The target is the IIB subunit of a bacterial fructose-specific phosphotransferase system (PTS).

Target sequence: MKKIVAITACPTGIAHTFMAAKALETAGKKLNYDIKVETQGATGIKNKITVQEIADADAVIFAVETKVREEERFKDKIIHKISVKEAIKNAEKAINDALAL

Starting nanobody, numbered sequentially along the chain: EVQLVESGGGVVQPGGSLRLSCAASGFTFSDYAMYWYRQAAGIERELIAAIAAGGTTKYVDSVKGRFTISRDNSENTMYLQMNSLRAEDTGLYYCARGREPNGAYTSREDIDSWGQGTLVTVSS

Backbone model:
């Protein structure tokens, strides 16, 4: 089973960060993948991805409008970076594209 | 100043092999993901291979199994071993570095430094 980790972060709105996270979670489950989505916002980091989960990930997605906090955790991973809007609009495509590279 | 200098391009017959090198200076090479891009005539540059700081590699399908990206952090050098070359592999090959030392992004907008390119021509 493919394992996907993703980060969503938007500096202007908690709602967009959550919408992107939900879209990615829903799409990952629909595609039969193991997906965990961390959100980063004004109140901090939620659903934080562990070092082991990063190591085990087959794909990494950043759906972000701002710099990712604690980004050094991902220094050894190839990252598919998209906007928050794109993740909301086309979450399945985002997942398939991240796995293709 | 960041400098990336490609070498090893040339003319080769189909089925042949070439090894490209990218000599890097002006930054802590071991902290950065590195990339090979290719530009064929009339086409925008395309990512073909990536190598994370920790050595994890990824390839586009069209080169997977034929090309190998590698790095030697002690020599500040990245390599691309190209085997089973085809006419469609002809193009300028660019070494690239990402903007951020803590991640290897596949988006071209996250590339902040490019080499000059080395020409690979595969002709019968």
């Amino acid at each position: 089973m493919k394992k996907i980790v993703a980060i969503t972060a938007c500096p202007t709105g908690i709602a967009h960060t959550f919408m992107a996270a939900k879209a990615l979670e829903t799409a990952g489950k629909k595609l039969n993948y193991d997906i965990k989505v961390e959100t980063q916002g004004a109140t901090g980091i939620k659903n934080k991805i562990t070092v082991q989960e990063i190591a085990d990930a087959d794909a990494v997605i950043f759906a972000v409008e701002t710099k990712v906090r604690e980004e050094e955790r991902f220094k050894d991973k190839i990252i598919h970076k998209i906007s928050v809007k794109e993740a909301i609009k086309n979450a399945e495509k985002a997942i398939n594209d991240a796995l293709a590279l | 100043e960041v400098q990336l200098v490609e070498s090893g391009g040339g003319v080769v017959q189909p089925g042949g092999s070439l090894r490209l090198s990218c000599a890097a200076s002006g930054f802590t090479f071991s902290d950065y993901a590195m990339y090979w891009y290719r530009q064929a005539a009339g086409i925008e540059r395309e990512l073909i291979a990536a190598i994370a700081a920790g050595g994890t590699t990824k390839y586009v399908d069209s080169v997977k199994g034929r090309f190998t990206i590698s790095r030697d952090n002690s020599e500040n050098t990245m390599y691309l071993q190209m085997n089973s070359l085809r006419a469609e592999d002809t193009g300028l090959y660019y070494c690239a570095r990402g903007r951020e030392p803590n991640g290897a992004y596949t988006s071209r907008e996250d590339i902040d430094s490019w080499g000059q390119g080395t020409l690979v021509t595969v002709s019968s």

All structures and binding effects described here are computed predictions, and none has been measured in an experiment.

Introducing G54I is predicted to leave binding to the target about the same. Gly54, in the binder's CDR2, hydrogen-bonds through its backbone to target Asp76, whereas Ile54 rests against that residue instead. The two contacts appear to be of similar value, and the starting design remains the running best.

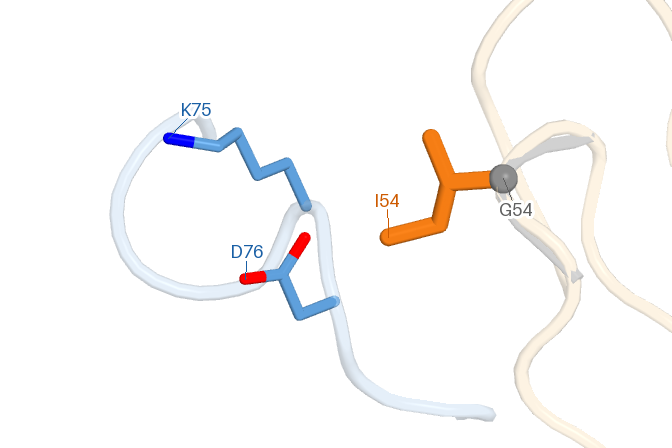
G54I near target Lys75 and Asp76, with the old binder laid onto the new pose, the old residue in gray, the new one in orange and target residues in blue. The close-ups each come from a single predicted structure, whose polar contacts are dashed; the discussion ignores those that don't recur across predictions.

G103P in the binder, when compared with the running best, produces far tighter predicted binding. Gly103 in CDR3 only grazes target Glu71, while the proline ring lies against Glu71, Phe74 and Ile79. The gain probably comes from placing a side chain on a surface that glycine leaves mostly uncovered. This mutant becomes the running best.

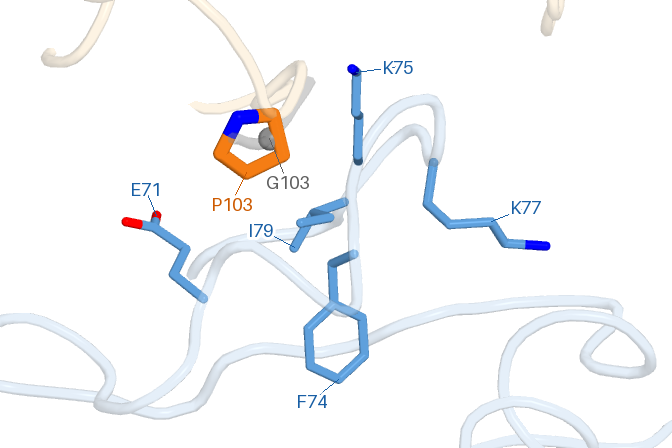
G103P with target Glu71, Phe74, Lys75, Lys77 and Ile79.

S107G, compared with the running best, is predicted to reduce affinity for the target. Ser107 in CDR3 makes only a glancing contact with target Lys81, and glycine makes no lasting contact at all. So small a loss hardly explains the result, though glycine may also make the loop more flexible. Ser107 stays.

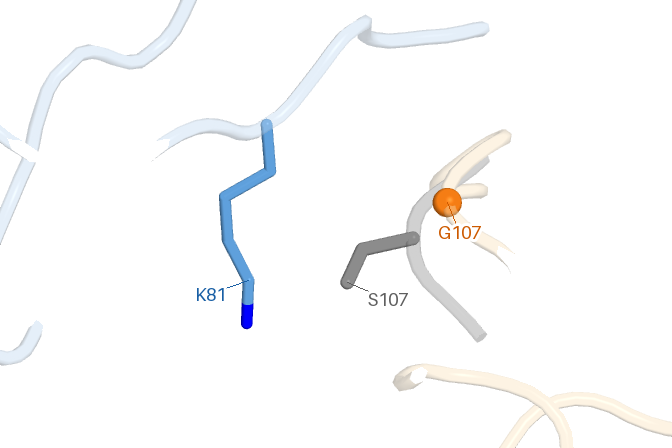
S107G beside target Lys81.

Introducing A104S is expected to lower binding to the target sharply. Ala104 in CDR3 sits against target Ile78 and forms backbone-to-backbone hydrogen bonds with Lys77 and Ile79. With serine, the binder can no longer be placed on the target with confidence. A hydroxyl may be hard to accommodate on a nonpolar surface where the two backbones run so close together, and the mutation is dropped.

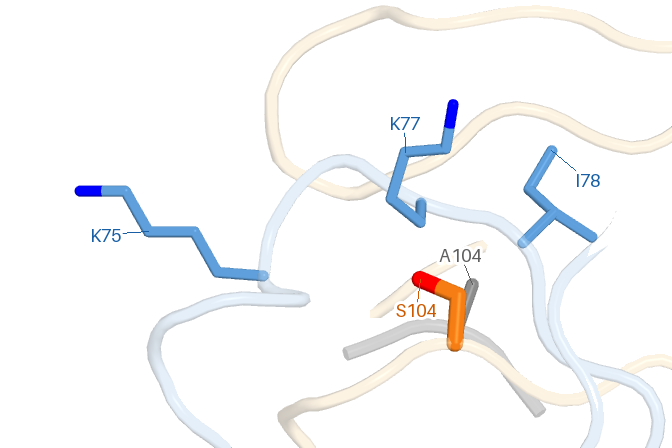
A104S with target Lys75, Lys77 and Ile78.

A104Y, when compared with the running best, produces far looser modelled binding. No reliable arrangement of the complex emerges, so it is unclear what becomes of alanine's contacts with target Lys77, Ile78 and Ile79. An aromatic ring is plausibly too large to let the backbones pair. Alanine is retained.

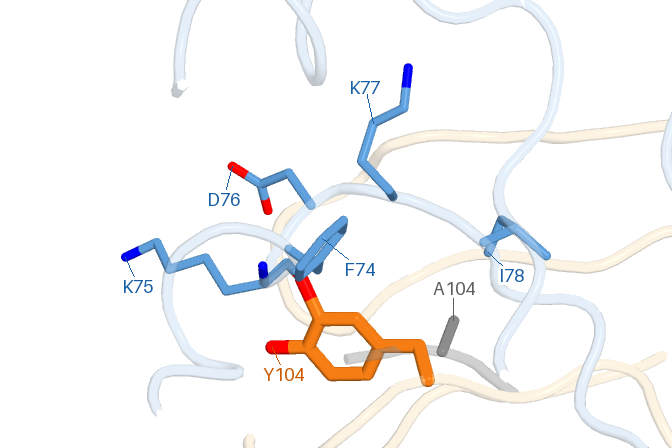
A104Y with target residues Phe74 through Ile78.

A53G, compared with the running best, is predicted to reduce affinity. Ala53 in CDR2 just brushes target Asp76, and Gly53 has no consistent partner on the target. The contacts say little about why this matters, but the methyl group may help CDR2 hold its shape. The running best is unchanged.

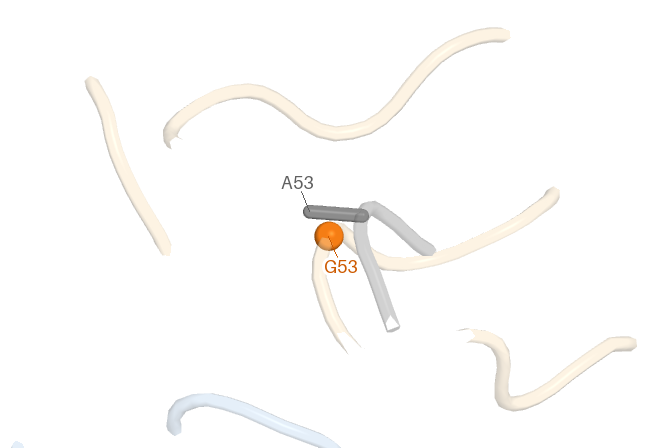
A53G, with no target residue close enough to be drawn.

Introducing A104D is predicted to lower binding to the target greatly. Where alanine gives a defined contact with target Ile78 and hydrogen bonds on either side of it, aspartate leaves the binder's placement uncertain. Burying a charge there would be costly, although the similar results for serine and tyrosine suggest a broader intolerance of larger or more polar side chains. Ala104 stays.

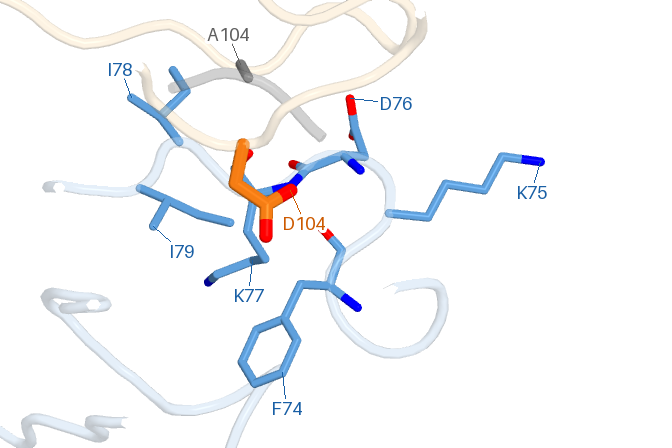
A104D laid onto the earlier design's pose, with target residues Phe74 through Ile79.

K58G in the binder, set against the running best, produces much looser predicted binding. Lys58 in CDR2 hydrogen-bonds to the backbone of target Asp58, Ala98 and Leu101, and also lies along Ile78 and Leu101. Lysine suits such a site because it has a nonpolar stem and a tip that donates hydrogen bonds. Glycine offers neither, which may be why this mutant has no well-defined binding mode, and it is set aside.

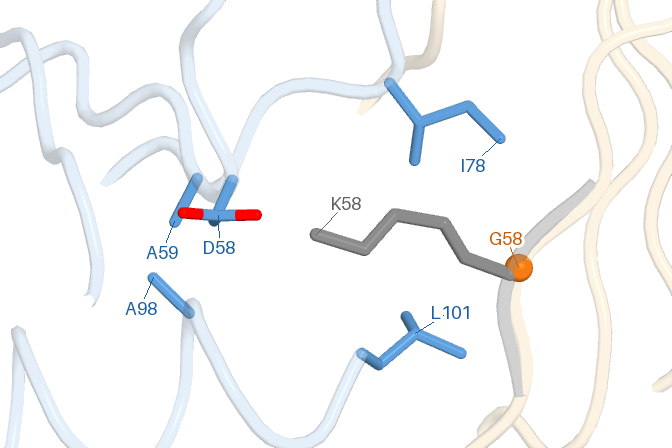
K58G laid onto the earlier design's pose, with target Asp58, Ala59, Ile78, Ala98 and Leu101.

T106V, compared with the running best, is predicted to reduce affinity for the target. Thr106 in CDR3 pairs its backbone with that of target Ile79, adds a side-chain hydrogen bond to the same backbone, and touches Leu101. Valine keeps the pairing and the Leu101 contact and also meets target His80, but it lacks the hydroxyl. Since the two residues are nearly the same shape, the lost hydrogen bond is the likely cause. Threonine is kept.

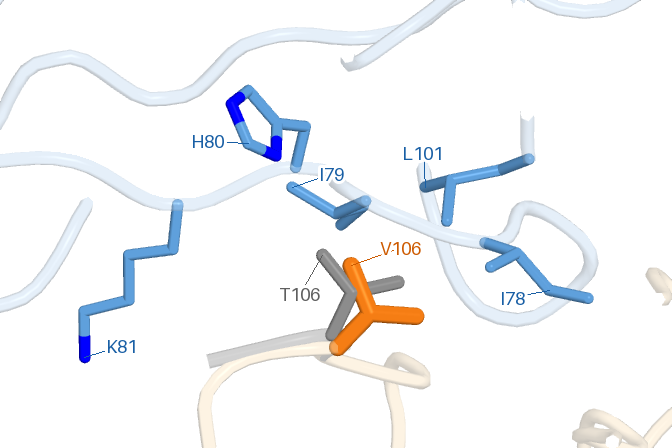
T106V with target Ile78, Ile79, His80, Lys81 and Leu101.

Introducing A52F is expected to lower binding by a wide margin. Ala52 in CDR2 sits against target Asp76, whereas the phenylalanine mutant yields no trustworthy model of the complex. The ring probably needs more room than exists between CDR2 and this target loop. The mutation is not carried forward.

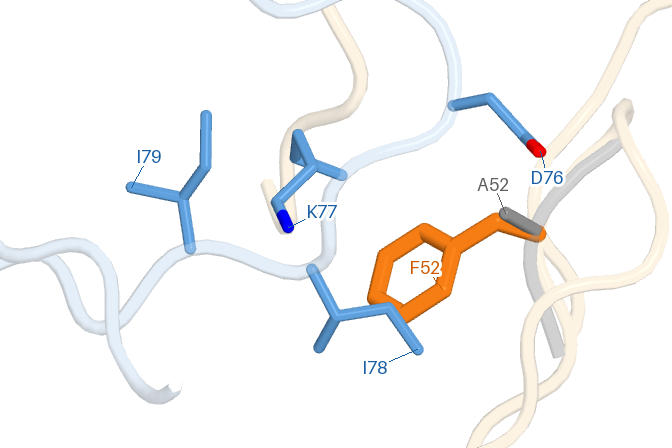
A52F laid onto the earlier design's pose, with target Asp76, Lys77, Ile78 and Ile79.

P103R in the binder, when compared with the running best, produces tighter computed binding. Arginine gives up proline's contacts with target Phe74 and Ile79, but still lies against Glu71 and now forms a salt bridge with it. Elsewhere, binder Thr106 gains a hydrogen bond to target His80, and binder Ala52 loses its contact with target Asp76. The new polar interactions seem to outweigh both the losses and the arginine's nearness to the like-charged target Lys67. This mutant becomes the running best.

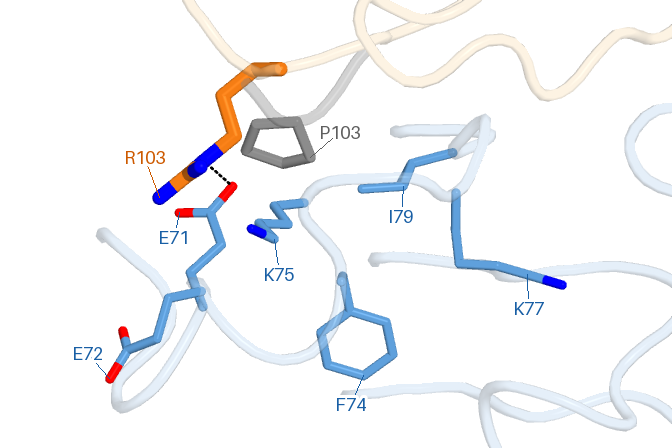
P103R with target Glu71, Glu72, Phe74, Lys75, Lys77 and Ile79.

K58W, compared with the running best, is predicted to reduce affinity severely. The binder's position on the target becomes doubtful, as it does with glycine. Tryptophan has ample nonpolar surface for target Ile78 and Leu101, but is unlikely to reproduce lysine's hydrogen bonds to the backbone of Asp58, Ala98 and Leu101. The two mutants suggest that the site depends on lysine's slender reach and polar tip, and Lys58 stays.

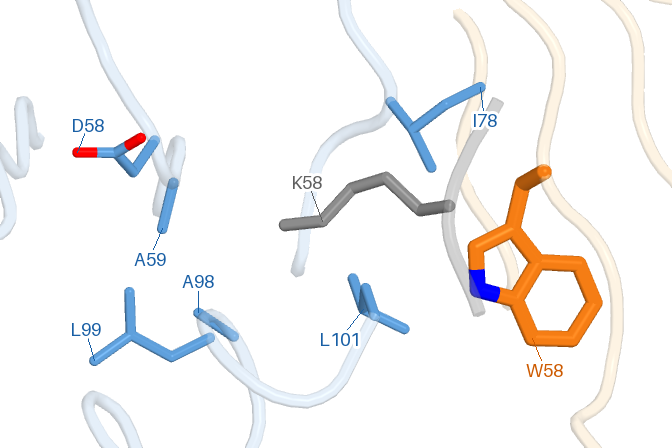
K58W with target Asp58, Ala59, Ile78, Ala98, Leu99 and Leu101.

Introducing R103H is predicted to lower binding to the target. Histidine still rests against target Glu71, but a hydrogen bond replaces the salt bridge. Being shorter and mostly uncharged at neutral pH, it is probably a weaker partner for the carboxylate. The running best keeps Arg103.

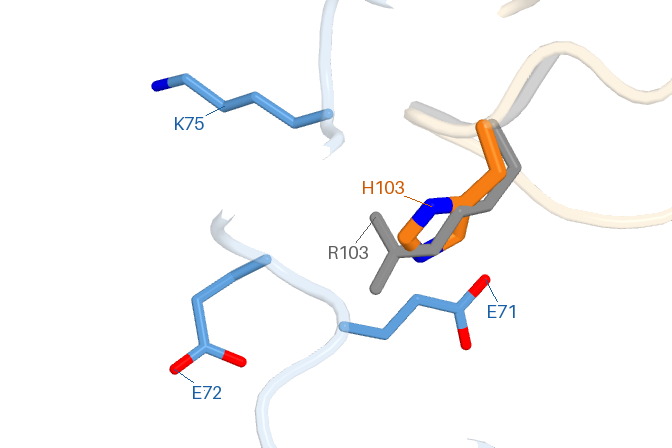
R103H with target Glu71, Glu72 and Lys75.

G54A, when compared with the running best, produces roughly equivalent predicted binding. In this design Gly54 only skims target Asp76, and alanine does the same. Together with the isoleucine result, this suggests a tolerant position at the rim of the interface. Glycine remains in place.

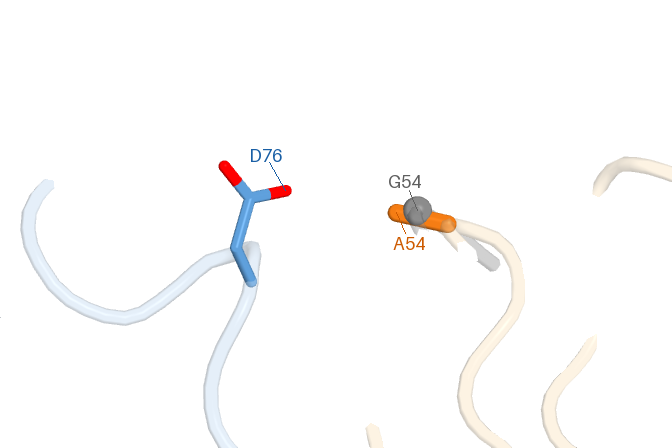
G54A beside target Asp76.

Y105I, compared with the running best, is predicted to reduce affinity for the target greatly. Tyr105 in CDR3 nestles against target Phe62, Ile79 and Lys81 and hydrogen-bonds to Glu71. The isoleucine mutant has no dependable bound structure. Its short, branched side chain presumably cannot cover the same surface, and it has no hydroxyl to offer Glu71. Tyrosine is retained.

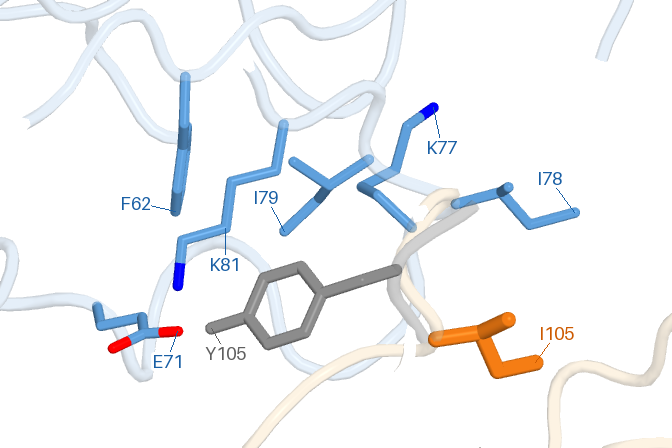
Y105I with target Phe62, Glu71, Lys77, Ile78, Ile79 and Lys81.

Introducing Y105L is expected to lower binding steeply. Tyrosine's contacts with target Phe62, Glu71, Ile79 and Lys81 again give way to an uncertain complex. Hydrophobicity alone thus seems insufficient, although neither mutant separates the value of the ring from that of the hydroxyl. Tyr105 stays.

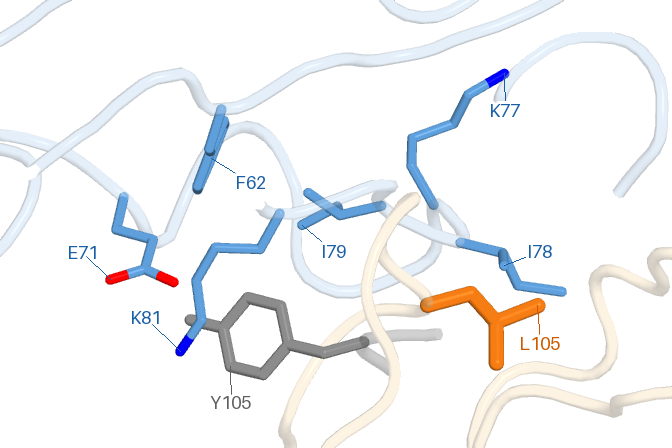
Y105L laid onto the earlier design's pose, with target residues including Phe62, Glu71, Ile79 and Lys81.

A52T in the binder, when compared with the running best, produces tighter modelled binding. Ala52 now scarcely reaches target Ile78, whereas threonine settles against it. Binder Arg103 is also no longer close to the positive charge of target Lys67, which may contribute. A modestly larger side chain appears to fill a gap too small for phenylalanine, and the mutation is carried forward.

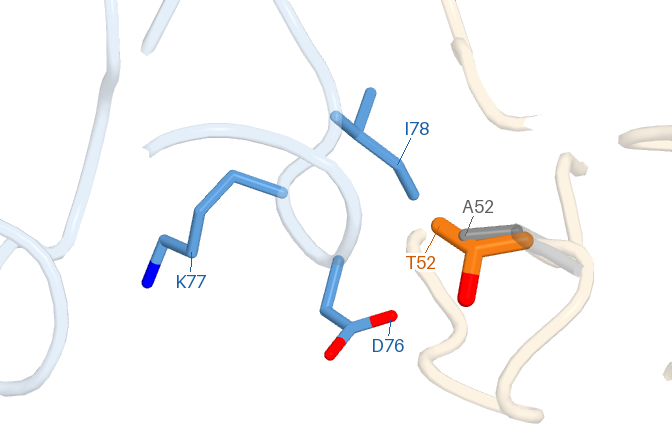
A52T with target Asp76, Lys77 and Ile78.

The best design overall is A52T/G103R relative to the starting nanobody. It is predicted to bind far better than the start, and its interface is modelled with confidence.

Final sequence: EVQLVESGGGVVQPGGSLRLSCAASGFTFSDYAMYWYRQAAGIERELIAAITAGGTTKYVDSVKGRFTISRDNSENTMYLQMNSLRAEDTGLYYCARGREPNRAYTSREDIDSWGQGTLVTVSS

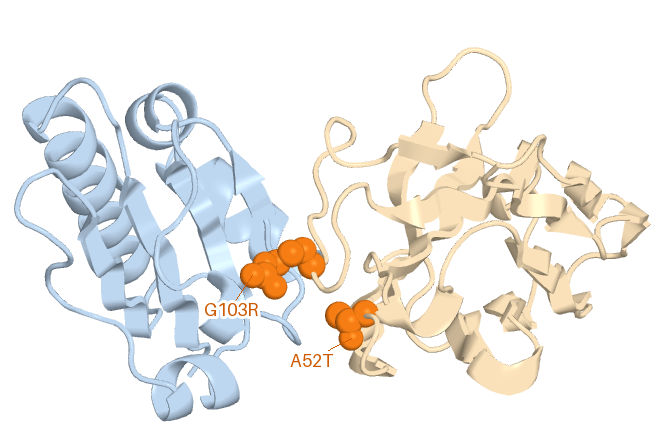
The whole final complex, with the target in pale blue, the binder in pale orange and the side chains changed by A52T/G103R as orange spheres.

Against this target, the predictions favor a CDR3 that pairs its backbone with target Ile79 through binder positions 104 and 106. They prefer a small alanine at 104 against target Ile78, tyrosine at 105 to cover Phe62, Ile79 and Lys81 while bonding to Glu71, and threonine at 106 for its hydroxyl. Position 103 benefits from a side chain that engages target Glu71, with salt-bridging arginine the best of those tried. In CDR2, they favor a medium-sized threonine at 52 against target Ile78, and lysine at 58 to cross Ile78 and Leu101 and reach the target's backbone. Binder Leu47 and Val60 also touch target Leu101, binder Thr56 bonds to the backbone of target Asp76, and binder Asp110 forms a salt bridge with target Lys81, but no mutant tests their importance.

Binder position 54 accepts glycine, alanine or isoleucine with little predicted effect. The changes to avoid, by these predictions, are larger or polar residues at 104, aliphatic replacements at 105, loss of the hydroxyl at 106, a bulky ring at 52, glycine or tryptophan at 58, and glycine at 53 or 107.